Designing a minibinder for phage shock protein A

Phage shock protein A from flowering plants (Mesangiospermae) poses a problem of mixed chemistry. The site is mostly helical, with nonpolar side chains interspersed among charged and polar ones, so a binder must bury greasy surface without stranding charges away from water. All structures and binding effects described here are computed, and none has been measured.

Target sequence, possibly one domain of the protein: MNLFDRFARVVKSYANAVISSFEDPEKILEQTVLEMNDDLTKMRQATAQVLASQKRLENKYKAAQQGSEDWYRKAQLSLEKGDEDLAREALKRRKSYAVSISL

Starting binder, 74 residues: DAKKFIKKAKKLLKEGKELIEELEEALEKIKDDDDDDDDKKIYIIFNPKIIKKIIKVGDEAKELVKEYKKFLNQ

This is the structural model for those sequences.
Amino acid sequence: MNLFDRFARVVKSYANAVISSFEDPEKILEQTVLEMNDDLTKMRQATAQVLASQKRLENKYKAAQQGSEDWYRKAQLSLEKGDEDLAREALKRRKSYAVSISL
Amino acid sequence: DAKKFIKKAKKLLKEGKELIEELEEALEKIKDDDDDDDDKKIYIIFNPKIIKKIIKVGDEAKELVKEYKKFLNQ
């Protein structure tokens, strides 16, 4: 069960406990507030981790795009010099970076 | 999309904090009340404003769970 499931269940548990009304509502409210605060803190941390992962993925994409562009230029240069084998190798290496971009 | 998840998560965090603040306000009213009547305590907690926000936050949390599972591929 992930953190966001836990938060949703805490919110609904509060409503159910209040509707039951034969227990101490003040204790139920106090405990619910404590649990919700804790879960919100953990949700904030999880959201920051997702944001960091997104930034790392963007950096990998930019690096792969640069590598793809670099090998394309090398292929063009090789063809201008008539070195077909070197151009073919450069395009093969460019393709490996293009696969990384398609993620 | 991670950006869509992050946007929804930030909205839920803001609304969750607002709900907690309202619950804390209700708790303060209960603690300050000289009357030890549990029925009055229930009416203070179980008011339409709090109920409406509980439903809204609960629905948004369910949607965020779905988005989070997609993000994690679980």

The starting design is the current lead at the outset and has no reliable modelled position on the target. Each variant is built from the current lead and compared with it. Changes always refer to binder residues.

1. A26S, G58I and V65I yield a binder predicted to grip the target less firmly. The changes add a hydroxyl to binder helix 1 and bulk to helix 3, but neither design docks convincingly, so no contacts explain the decline. The set is dropped.

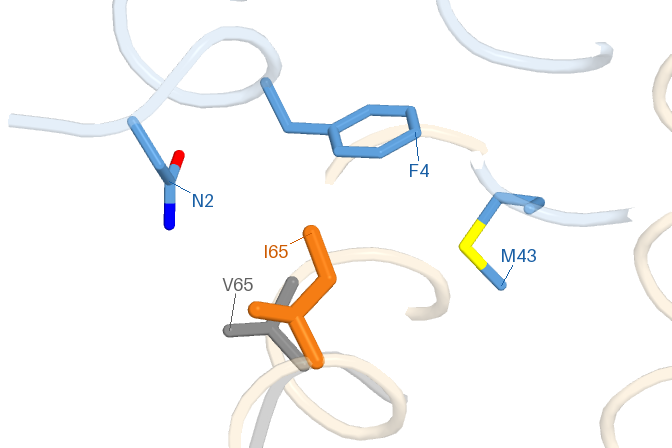
V65I near target N2, F4 and M43, with the old binder overlaid on the new pose, the old side chain gray, the new one orange and target residues blue. Throughout, dashed lines are the polar contacts of just the one model drawn; some don't hold up in repeat predictions, and the text doesn't count them.

2. After L19K, predicted binding is reduced. A charge replaces a nonpolar side chain in helix 1, which could be costly if that position needs burial. With no dependable pose, this is conjecture. L19 stays.

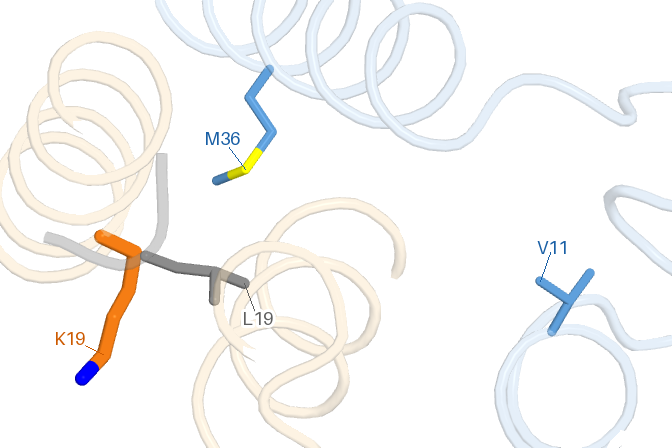
L19K with target V11 and M36.

3. Taken together, A9I, L27Y and A61R appear to disfavor modelled binding. All enlarge side chains, in helices 1 and 3, but the binder's placement remains uncertain and the cause unclear. None is kept.

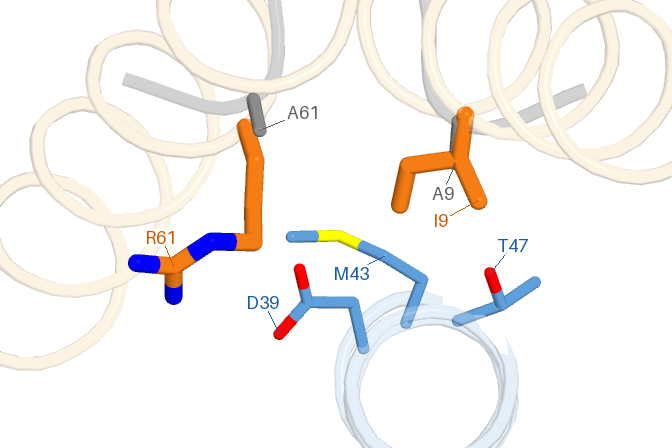
A61R and A9I with target D39, M43 and T47, the old binder overlaid on the new pose.

4. Next come F5Y, A26E and K31N, and the predicted call is weaker binding. Helix 1 gains a hydroxyl and shifts toward negative charge, again with no trustworthy interface to interpret. These changes are discarded.

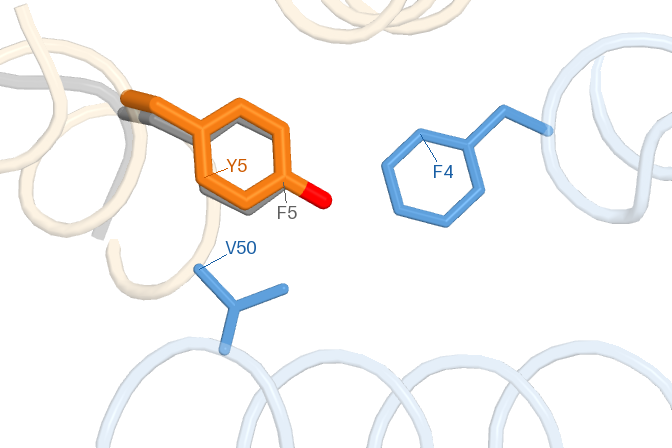
F5Y with target F4 and V50.

5. I42L yields a binder expected to hold about as firmly as the current lead. The leucine, an isomer of the old helix 2 residue, is modelled against target P25, where previously no contact could be assigned. That brings no clear gain, so I42 stays.

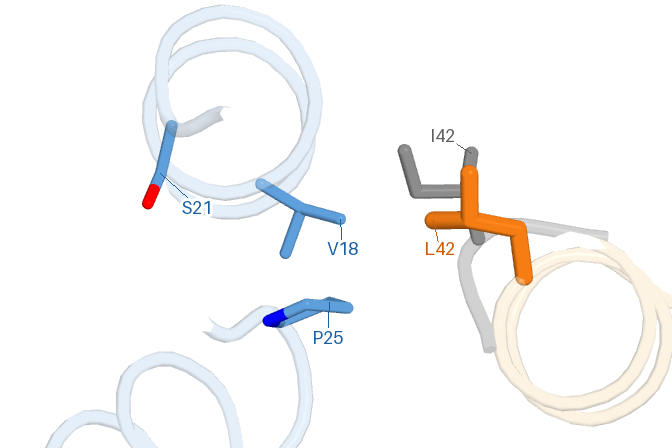
I42L with target V18, S21 and P25.

6. With I30V and G58I, predicted binding improves, and this variant becomes the current lead. Where the old design had no settled pose, binder V30 in helix 1 now rests against target E26, and I58 in helix 3 against target V11 and K12. Isoleucine can cover valine and the carbon stem of lysine as glycine cannot. Yet G58I was also in unsuccessful variant 1, so its benefit may depend on its company, and neither change earns sole credit.

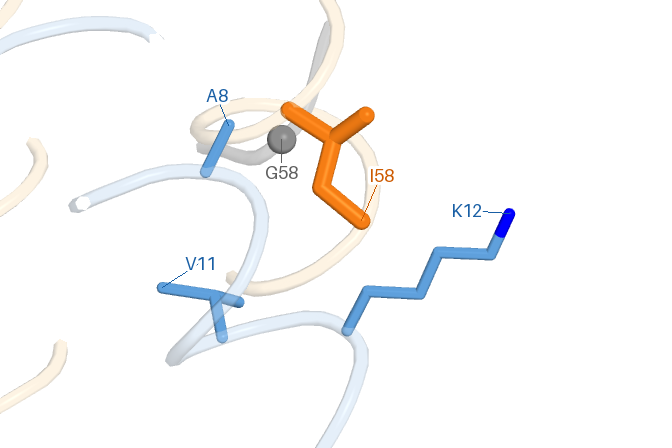
G58I with target A8, V11 and K12.

7. As a set, F5L, V57F and A61F appear to disfavor predicted binding strongly. In the current lead, binder F5 lies against target F4 and V50, V57 meets target F7, and A61 grazes target F4 and A8. The variant has no reliable pose. Losing a ring from helix 1, crowding helix 3 with new rings, or both could be responsible. The set is rejected.

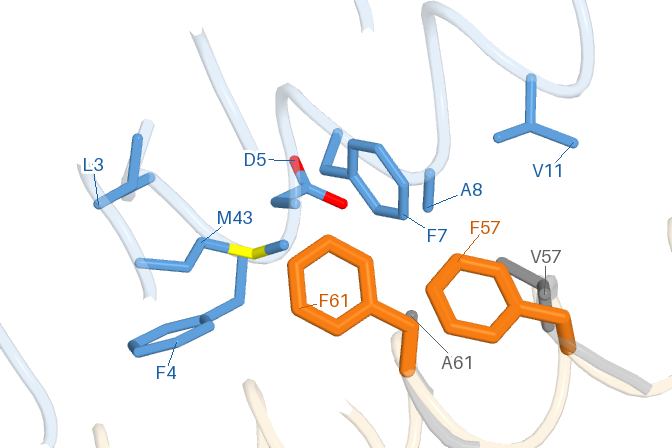
A61F and V57F near target F4, F7 and A8, the variant overlaid on the earlier design's pose.

8. For L23F, the predicted call is much weaker binding. Binder L23 in helix 1 nestles among target Y14, L29 and M36, whereas the phenylalanine variant fails to dock convincingly. Both residues are nonpolar, so the rigid, wider ring is probably the wrong shape for this space. L23 stays.

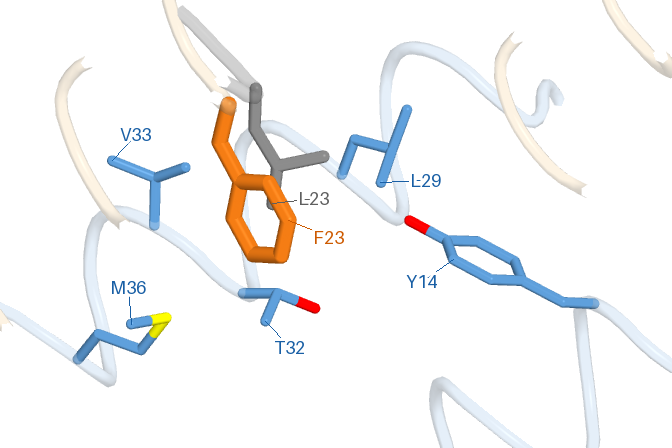
L23F with target Y14, L29 and M36.

9. K17Q yields a binder with about the same predicted grip. The helix 1 lysine only brushes target L40, while glutamine sits against it and hydrogen-bonds to target R44. Elsewhere, binder K31 gains packing against target E30. A neutral amide is a sensible neighbor for arginine, but the added contacts bring no clear advantage, and K17 stays.

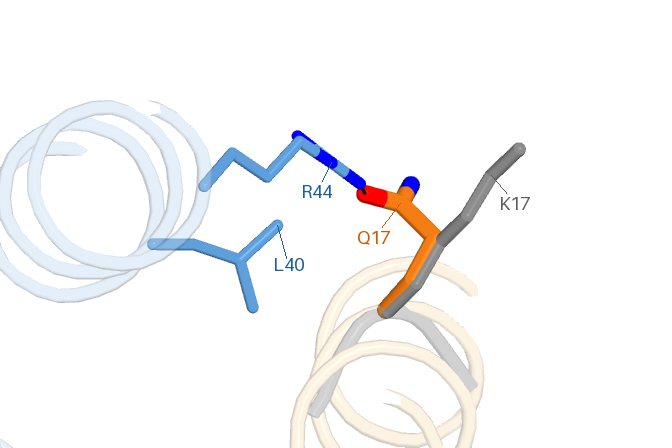
K17Q with target L40 and R44.

10. After L19M, V30N and I42T, computed binding falls sharply and the pose becomes uncertain. Previously, binder L19 met target V11 and M36, V30 met target E26, and I42 lightly touched target V18, S21 and P25. Greater flexibility at 19 or polarity at 30 and 42 may loosen this packing, but the effects cannot be separated. None is retained.

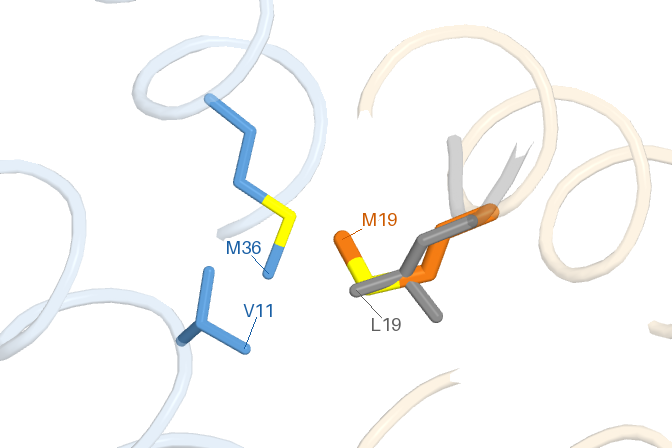
L19M with target V11 and M36.

11. Taken on its own, E63D appears neutral for predicted binding. Neither acid at this helix 3 position makes lasting contact with the target, which probably explains the indifference. Binder K62 comes near the like-charged target K12, without evident net cost. E63 stays.

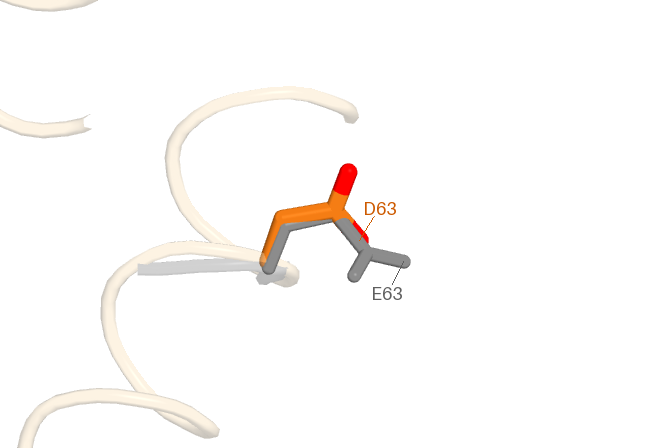
E63D, with no target residue close enough to draw.

12. For I6V and L13F, both in helix 1, the predicted call is reduced binding. Binder I6 reaches target V50, L51 and Q54, but valine meets only T47. At 13, the ring keeps target M43 and R44 while trading L40 for T47. Binder F5 also picks up T47, and K62 again approaches target K12. Giving up the nonpolar partners plausibly outweighs the gains, and both changes are dropped.

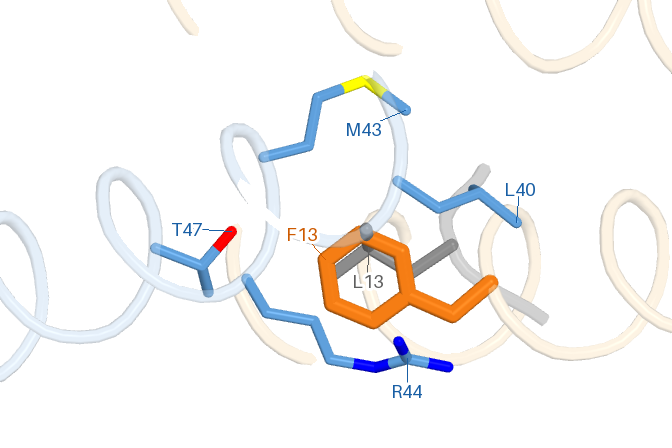
L13F with target L40, M43, R44 and T47.

13. F5L yields a binder predicted to grip far less firmly. The contacts of binder F5 with target F4 and V50 give way to an uncertain pose, so this change alone could account for variant 7. Leucine may lack the reach and flat face needed here. Tyrosine, tried only with other changes on an undocked design, says little about that idea. F5 stays.

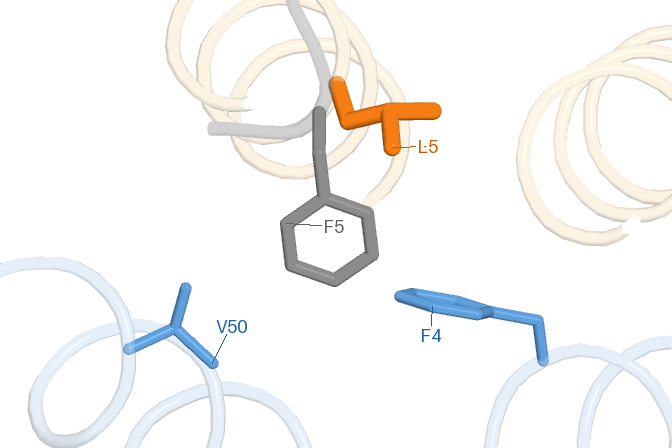
F5L with target F4 and V50.

14. With K31N, K41V and I45F, predicted binding is greatly reduced. In the current lead, binder K31 forms a salt bridge with target E30, and K41 in helix 2 leans on target P25. Nearby I45 contacts target P25 and L29 and hydrogen-bonds through backbone to Y14. No dependable pose survives. Lost charge pairing and crowding at 45 are both plausible causes, and the set is discarded.

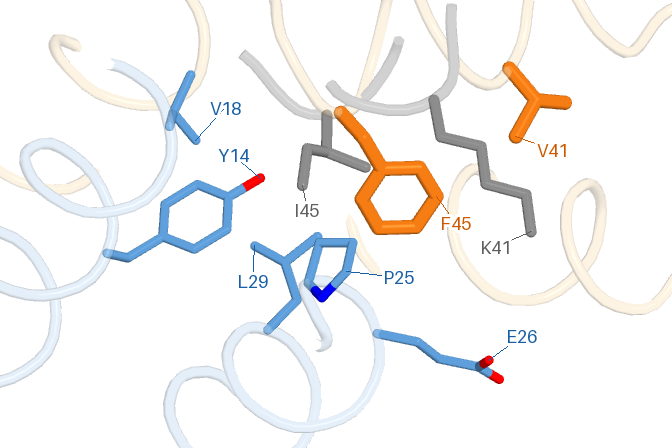
I45F and K41V with target Y14, P25 and L29.

15. Taken on its own, I45A appears to favor modelled binding and gives a new current lead. Alanine loses target P25 but keeps L29 and the backbone hydrogen bond to Y14. Binder A26 now reaches target L29 and L27 reaches target E26, although binder L12 leaves target M43 and K62 nears target K12. Less bulk may let helix 1 settle closer, consistent with the poor showing of the variant containing I45F.

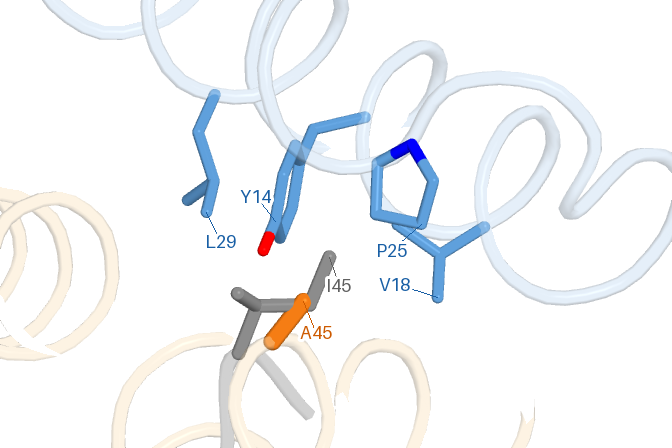
I45A with target Y14, V18, P25 and L29.

16. For F46K, V65G and K69Q, the predicted call is stronger binding, and all are carried forward. Binder F46, in a loop, covered target A15, V18 and I19, whereas lysine finds no steady partner. In helix 3, position 65 exchanges packing on target F4 and D5 for a backbone hydrogen bond to target N2. Position 69, previously unengaged, also hydrogen-bonds to N2. Binder L12 gains target F4 and Y68 gains target A46, while A45 loses target L29. A closer fit at the target's N-terminus may outweigh the lost packing, though no change is isolated.

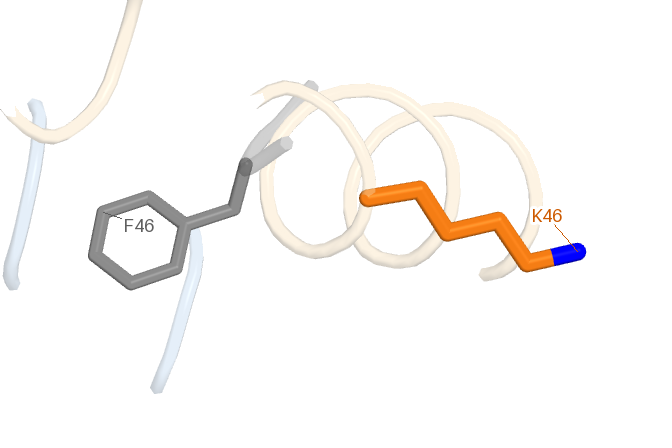
F46K, the old binder overlaid on the new pose, with no target residue close enough to draw.

17. A2M, K31R and I51M yield a binder expected to grip more firmly, and all are kept. In helix 1, position 2 extends its reach from target Q54 to include V50 and S53, and binder K3 also meets Q54. Arginine at 31 keeps the salt bridge to target E30, adds one to E26 and lies against both. In helix 3, I51 had no lasting contact, but methionine covers target A15, V18 and I19, the patch binder F46 vacated. Longer side chains and fuller charge pairing may each contribute.

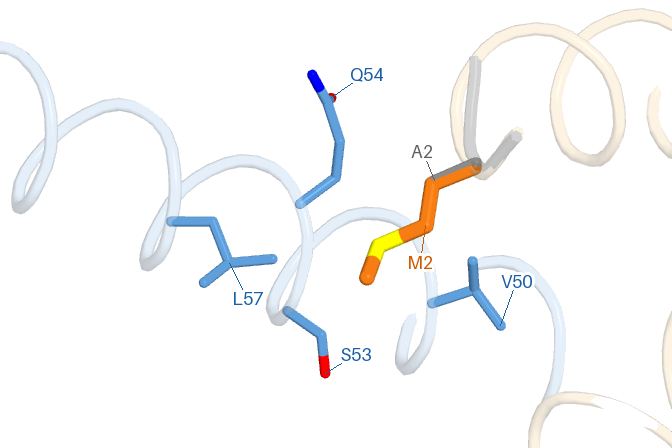
A2M with target V50, S53, Q54 and L57.

Variant 17 is the best design overall, with a confidently modelled interface and far better predicted binding than the start. It carries A2M, I30V, K31R, I45A, F46K, I51M, G58I, V65G and K69Q.

Final sequence: DMKKFIKKAKKLLKEGKELIEELEEALEKVRDDDDDDDDKKIYIAKNPKIMKKIIKVIDEAKELGKEYQKFLNQ

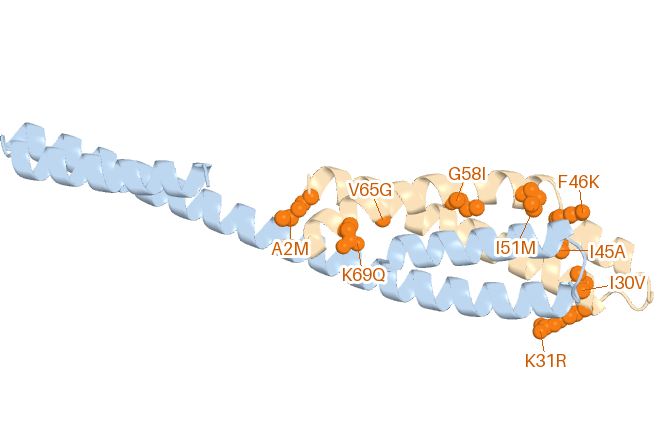
The whole final complex, with the target pale blue, the binder pale orange and side chains that differ from the start as orange spheres.

For this target, the predictions favor a largely nonpolar face built from binder helices 1 and 3. Single changes give the clearest guidance: phenylalanine at 5 against target F4 and V50, leucine at 23 among target Y14, L29 and M36, and small alanine at 45 beside target Y14. Less direct evidence supports aliphatic side chains at binder 6, 13, 19, 30 and 58, and methionines at 2 and 51. Around this core, the models favor arginine at 31 facing target E26 and E30, with glycine at 65 and glutamine at 69 hydrogen-bonding to target N2. They argue against leucine at 5, phenylalanine at 23 and lysine at 19 and, more tentatively, against extra bulk at 45, 57 and 61 or loss of the positive charge at 31.